Mutating a minibinder against an Fe-S cluster protein

The starting design was a 63-residue minibinder that laid its third strand alongside a strand of its target, an Fe-S cluster protein from Candidatus Magasanikbacteria (possibly one domain of it). All structures and outcomes here were predicted by computer, and none was measured in the lab.

Target sequence: MYKNMQDVDIEQMYKEAILELNRNPLNKKVLPYFSFELFSSNPSCGDECTIQVQLDRDGNIGDIGHQSKGCAISQAAISLITEEVKNQNIQDVKKITKEKMLELLGIPITHTRLKCALLGWSILQKFPE

Starting binder: MTLYIVVEFRELAENLYEFTVRYREPDDDDDGEMLFELRLFGTREEVLRQLERVLENIEEEAQ

Here is the predicted structure of the unmutated complex.
Amino acid sequence: MYKNMQDVDIEQMYKEAILELNRNPLNKKVLPYFSFELFSSNPSCGDECTIQVQLDRDGNIGDIGHQSKGCAISQAAISLITEEVKNQNIQDVKKITKEKMLELLGIPITHTRLKCALLGWSILQKFPE
Amino acid sequence: MTLYIVVEFRELAENLYEFTVRYREPDDDDDGEMLFELRLFGTREEVLRQLERVLENIEEEAQ
């Protein structure tokens, strides 16, 4: 089975973006101060991520930073999801679906890579209200 | 099932507290467990209010 030429070009574009996000991540930084910090890890595979969030008085995410260790998919996904939620209200963050996270990555994700793709998203689901 | 929650509550300065909650959840897709650690800061009253919210959310998800 094969893909048409446009589908191949689009998928290659997303793969190149994932590689670029591993070289130049978004929001990969330590915040000098933060409203809260949330860490998660999967001991069975060694992936881990810390997200720090600075909220303004209205509950909007004014700044966000992350430090993470994991595969290329998880690194790109964390960059993408933290950029997606920047400047949004914290109450809207939990409305982001698994499907939206996978859409941001833009390539097919195998079952074995799904945990990598969703690590950052799962942390967002645990943000304090 | 039994959920173990570790809470650290530490005074950093007069009326400034650090609150840390550590807990594990089963992974929905396999037999593994995910570790979560939330850390936040505030006055005693602010921290205790957030602890109450965190515990309520954990209990709701465990049902």

Binder L35, E37 and R39 formed backbone hydrogen bonds with target S41, F39 and E37, respectively. Binder F36 lay against target S40 and K126, and binder L38 against target F36, L38 and P128. Salt bridges linked binder D27 and D30 to target K115, and binder E25 and E61 to target K126. Each variant was made by mutating the running best, initially this binder.

The first variant combined Y23R, Q50F and R53K. The old residues only grazed the target, Y23 at K126, Q50 at P128 and E129, and R53 at E129. It ranked worse, and no reliable complex emerged, so there were no new contacts to explain the drop.

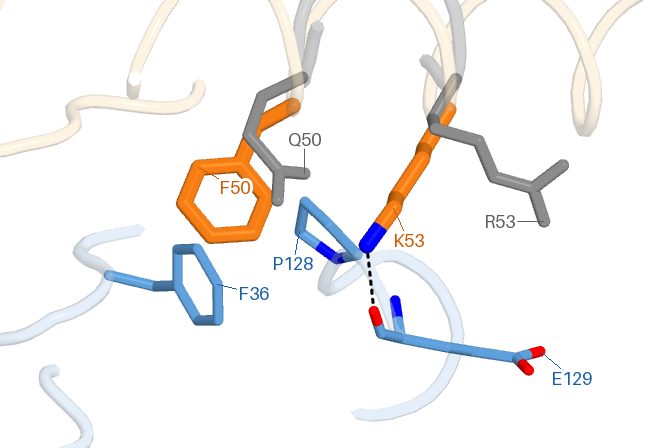
Q50F and R53K near target F36, P128 and E129, with old side chains in gray, new ones in orange and target residues in blue. Throughout, dashed lines are the polar contacts of just the one model drawn; the text counts only contacts that most of the models share.

Next came L40Y and N57H. Binder L40 had rested on target F36, while N57 had skimmed target E129. The pair was predicted to be tolerated, ranking about the same, and was not kept. The tyrosine reached target F36 and P128, and the histidine hydrogen-bonded to target K126, but the added contacts brought no net benefit.

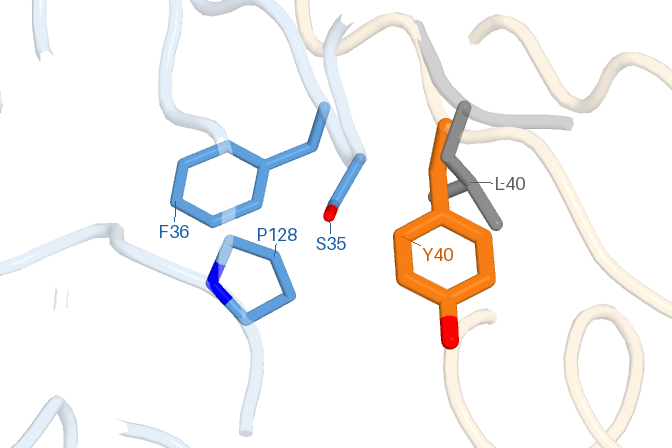
L40Y beside target S35, F36 and P128.

M34L, R39Y and L40Q all altered the pairing strand. Binder M34 had touched target S41 and N42, R39 had a salt bridge to target E37, and L40 had met target F36. Predicted binding was far weaker, with no dependable placement of the binder. Losing the arginine's charge was one plausible cause.

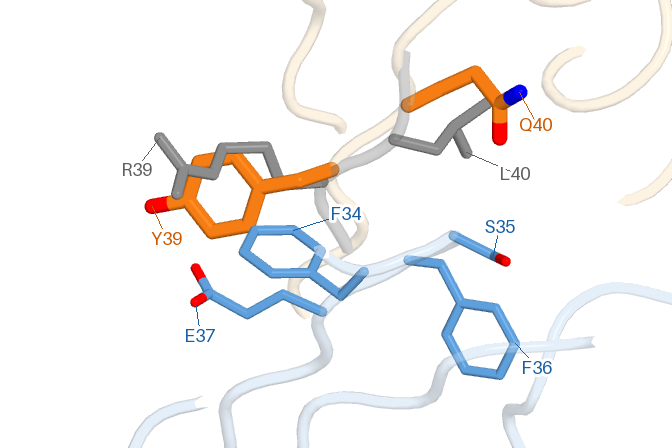
R39Y and L40Q near target F34, F36 and E37, with the variant superimposed on the earlier design's pose.

Another variant carried D29E, L35I and L38A. Binder D29 had no lasting contact, L35 made backbone bonds to target S40 and S41, and L38 sat among target F36, L38 and P128. It underperformed in silico, and its binding mode was uncertain. Alanine may have left that hydrophobic patch underfilled, though the mutations were not separated.

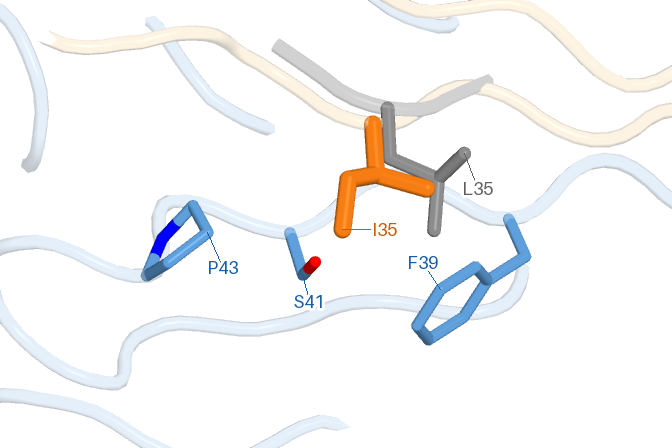
L35I alongside target F39, S41 and P43.

E25G, E37K and E61R replaced binder glutamates, of which E25 and E61 had paired with target K126 and E37 had lain against target F39. Predicted affinity decreased, and the complex could not be modelled with confidence. Removing the lysine's acidic partners and putting an arginine nearby probably contributed.

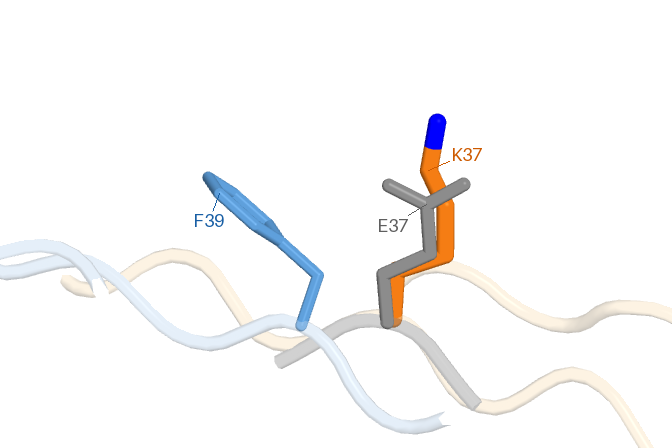
E37K next to target F39.

G32E, M34Q and V54T followed. Of the old residues, only M34 had steady contacts, with target S41 and N42. This variant ranked better and became the running best. Binder E32 now reached target S44, Q34 hydrogen-bonded to target S40 and S122, and T54 made no consistent contact. Polar side chains seemed to suit this serine-rich area, although this comparison could not divide the credit.

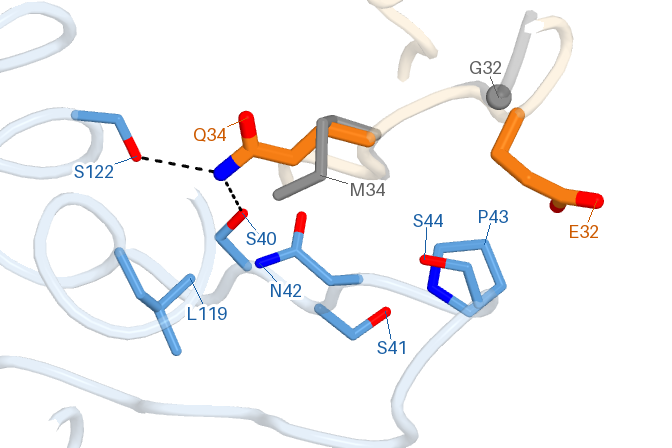
M34Q and G32E among target residues including S40, N42, S44 and S122.

On that background, L38M and R39E changed the leucine in the target's F36, L38 and P128 patch and the arginine paired with target E37. The combination was predicted to be very damaging, and no trustworthy pose remained. A glutamate facing another glutamate would be expected to repel it, while the methionine's share was unknown.

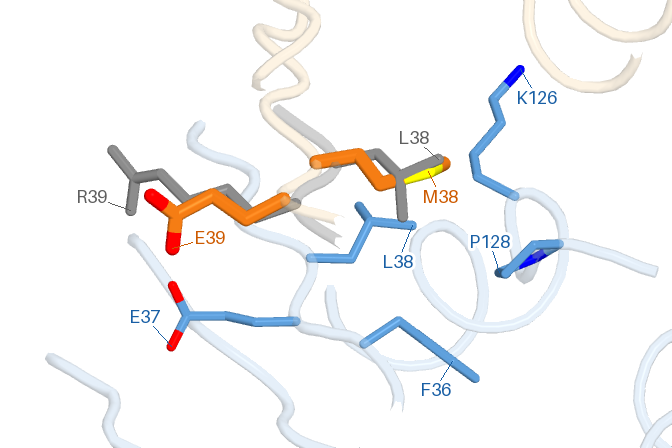
L38M and R39E with target F36, E37, L38 and P128.

E37I was tried alone, where the binder's glutamate had both bonded to the backbone of target F39 and leaned on that residue. Predicted affinity increased, and the mutation was carried forward. Isoleucine kept both interactions, and its branched hydrocarbon probably suited the aromatic neighbor better than a charged group did. Elsewhere, binder Y23 and N57 gained hydrogen bonds while E25 and D27 lost salt bridges.

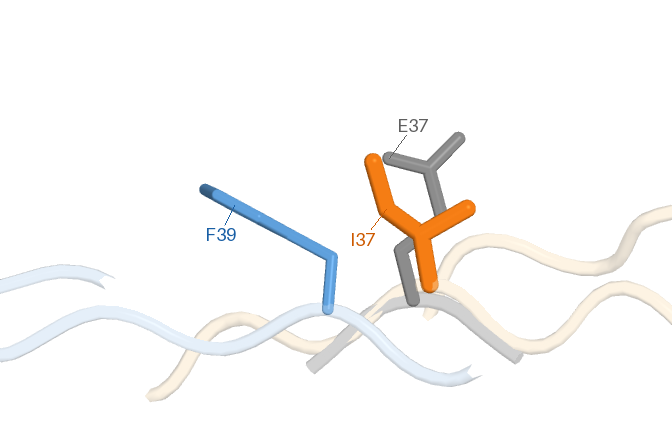
E37I against target F39.

D30E, E32T and R39V came next. Binder D30 and E32 had both formed salt bridges with target K115, E32 also hydrogen-bonded to target S44, and R39 paired with target E37. The variant ranked far worse. Binder E30 had no stable contact, T32 only brushed the former partners, and V39 retained just the backbone bond. The lost charge pairs likely outweighed a new one between binder R53 and target E129.

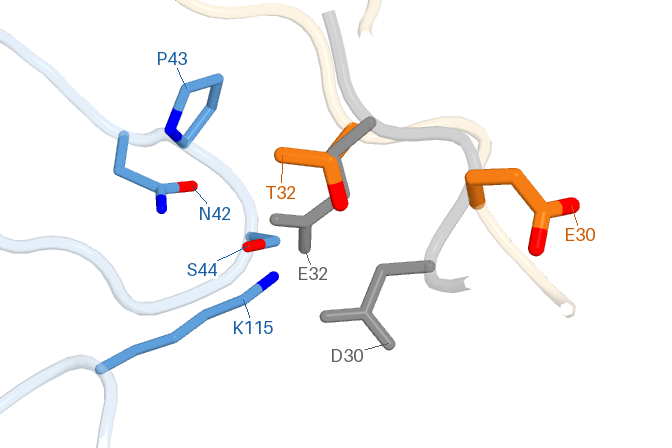
E32T and D30E near target S44 and K115.

I5V and D28F changed two loop residues, the first with no regular target contact and the second just reaching target K115. This variant outperformed the running best in silico and replaced it. Binder V5 stayed uninvolved, whereas F28 settled against target K98, L114, K115 and L118. The ring was the likelier contributor, since leucines and lysine stems offer a greasy surface. Nearby, binder D27 and D31 gained salt bridges to target K115 as D30 lost its own.

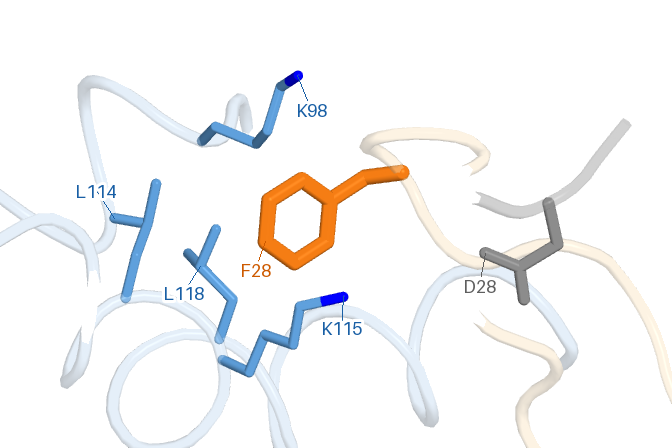
D28F with target K98, L114, K115 and L118, the old binder overlaid on the new pose.

I37R then replaced the isoleucine lying on target F39. Predicted binding was much weaker. Arginine preserved both the backbone bond and the contact, but binder E25 and D27 lost their salt bridges. As with the original glutamate, a charged side chain seemed a poorer partner for the phenylalanine, though the local contacts did not explain the size of the drop.

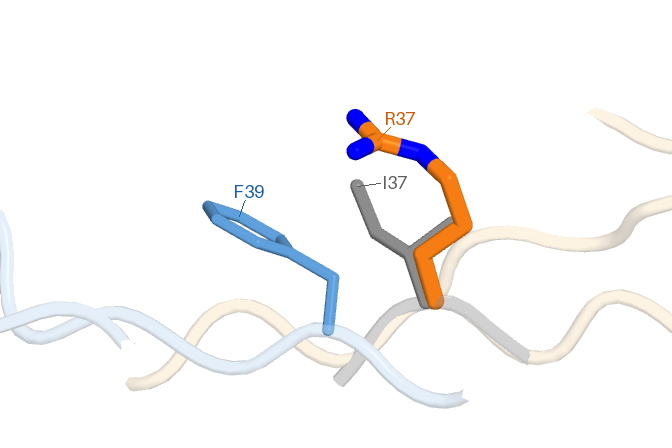
I37R beside target F39.

E25W exchanged a second-strand glutamate that had formed a salt bridge with target K126. Predicted affinity decreased sharply. The tryptophan touched target K115, L118 and S122, while binder F28 lost target K98 and L118. Besides removing a charge pair, the bulky ring may have competed with the binder's phenylalanine for the same surface.

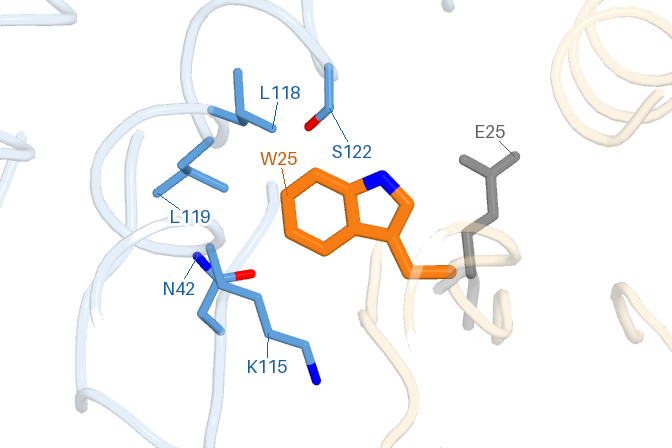
E25W near target K115, L118 and S122, with the old binder fitted onto the new pose.

Y23F, I37G and R39Q were tested together. Binder Y23 had lightly touched target K126, I37 had covered target F39, and R39 had paired with target E37. The variant underperformed by a wide margin in silico. Binder F23 now rested on the lysine, but G37 and Q39 kept only their backbone bonds, suggesting that strand pairing needed side-chain support.

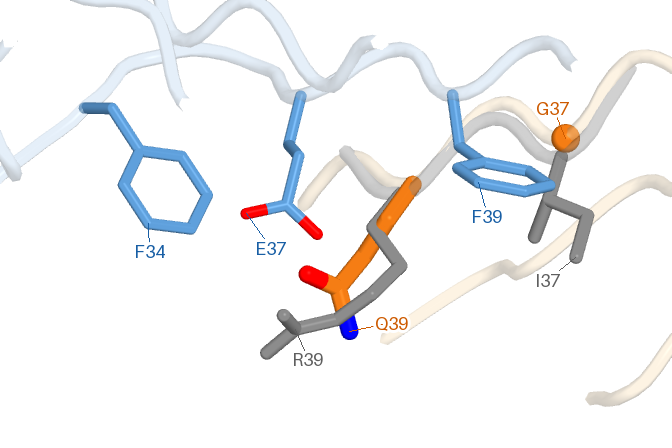
R39Q and I37G opposite target F34, E37 and F39.

F28V and L35Y replaced the ring on target K98, L114, K115 and L118 and the leucine whose backbone bonded to target S40. They were predicted to be highly damaging. Binder V28 made no persistent contact, and Y35 touched target F39 without the old hydrogen bond. Valine was probably too short to reach the patch, although either mutation could have hurt.

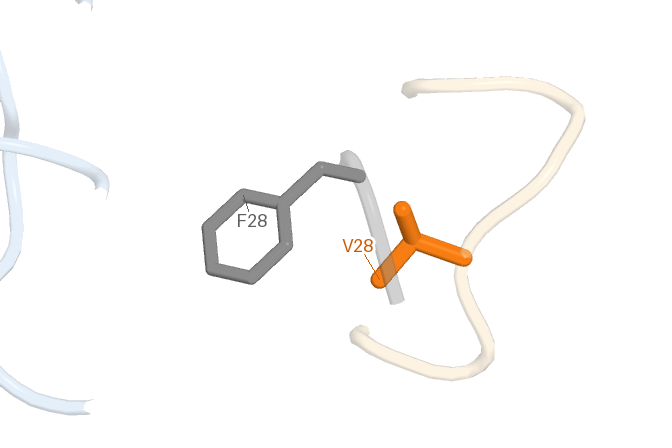
F28V with the old binder superimposed on the new pose and no target residue near enough to draw.

L35M, L40D and F41Y returned to the pairing strand. Binder L35 had bonded to target S40, L40 had touched target F36 and P128, and F41 had met target F34 while pairing with the backbone of target S35. The result ranked far worse. Binder M35 added contacts with target F39 and S41, but D40 lost target F36 and Y41 lost the backbone bond. Aspartate on a nonpolar surface was a reasonable suspect.

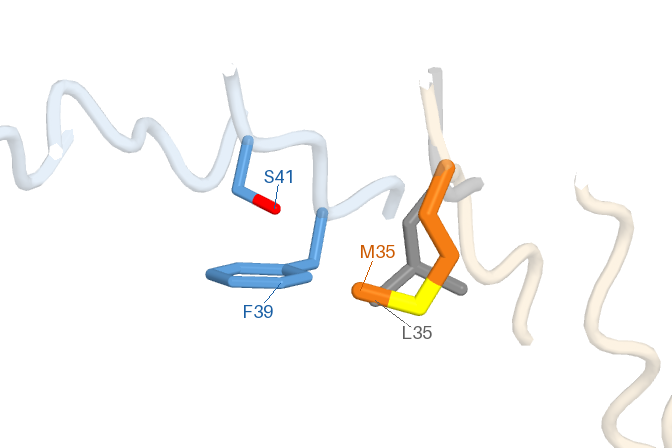
L35M next to target F39 and S41.

R39Y, earlier part of a combination, now replaced the salt-bridge partner of target E37 on its own. Predicted affinity decreased greatly, and the binder could not be reliably placed. This mutation alone sufficed for a large loss, most likely because tyrosine could not supply the positive charge, which every replacement tried here lacked.

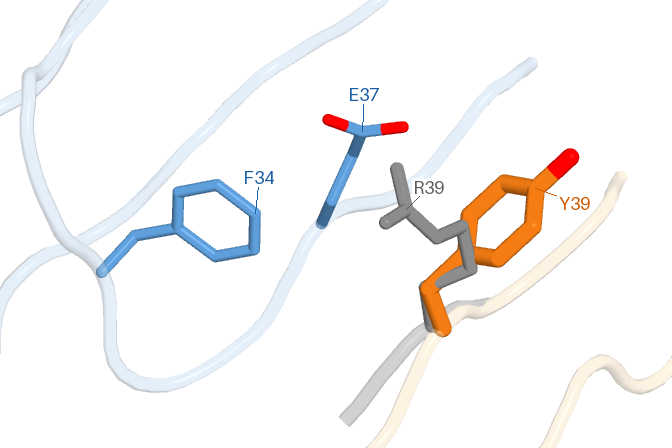
R39Y near target F34 and E37.

E32G restored the starting glycine, removing a glutamate that hydrogen-bonded to target S44 and paired with target K115. Predicted binding was weaker. Glycine held no steady contact, so the reversion suggested that the glutamate contributed in its own right, probably by tethering the loop.

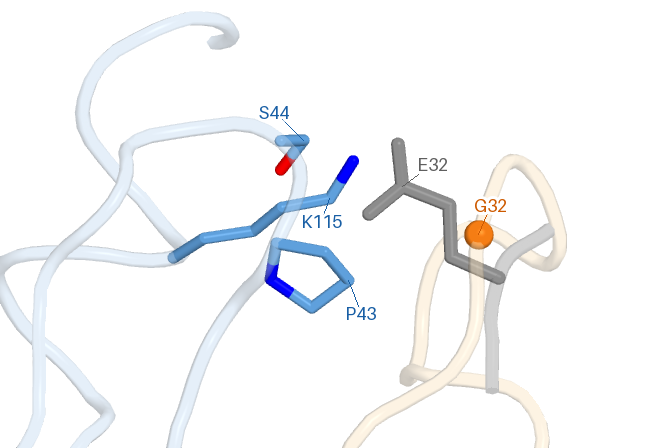
E32G with target P43, S44 and K115.

L40Y was revisited without N57H, at a leucine that by now touched target F36 and P128. It was predicted to be advantageous and was kept. The tyrosine retained only target P128, while binder Q50 traded a hydrogen bond with the backbone of target E129 for contact with that proline. Aromatic rings often sit well on proline, but the contacts did not clearly explain the gain. The earlier neutral result might have reflected N57H or the different background.

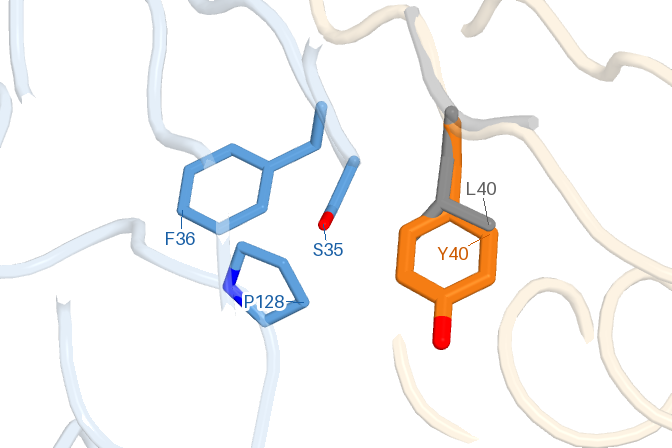
L40Y shown with target S35, F36 and P128.

That variant was the best overall, carrying I5V, D28F, G32E, M34Q, E37I, L40Y and V54T. It ranked far better than the start, and its interface was predicted with confidence.

Final binder: MTLYVVVEFRELAENLYEFTVRYREPDFDDDEEQLFILRYFGTREEVLRQLERTLENIEEEAQ

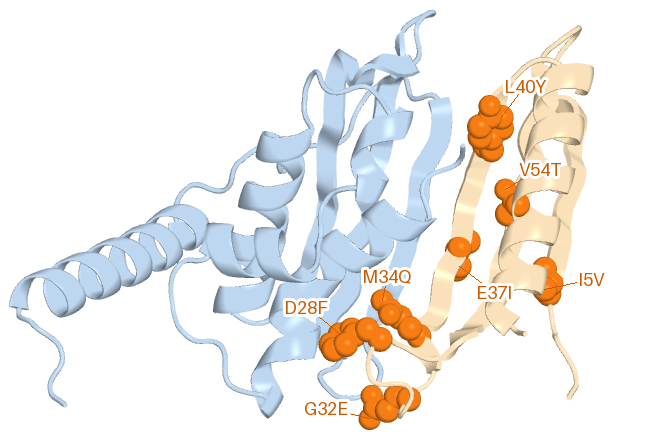
The whole final complex, with the target in pale blue, the binder in pale orange and side chains that differ from the start as orange spheres.

For this target, the predictions favored a paired strand with side chains matched to their neighbors. Arginine at binder position 39, facing target E37, had the most consistent support, since every variant replacing it ranked far worse. Position 37 favored a hydrophobic isoleucine against target F39, and position 40 favored tyrosine near target P128, at least in the later background. Leucine at binder position 38 and glutamine at 34 suited their nonpolar and serine-rich surroundings, respectively, though neither was tested alone.

Beyond the strand, the predictions favored an aromatic ring at binder position 28 against target L114, K115 and L118, a glutamate at 32 reaching target S44 and K115, and acidic partners for target K126. They disfavored a charged residue at binder position 37 and tryptophan at 25. With less certainty, because other mutations came along, they also argued against shrinking binder residues 28, 37 or 38, or putting aspartate or glutamine at 40.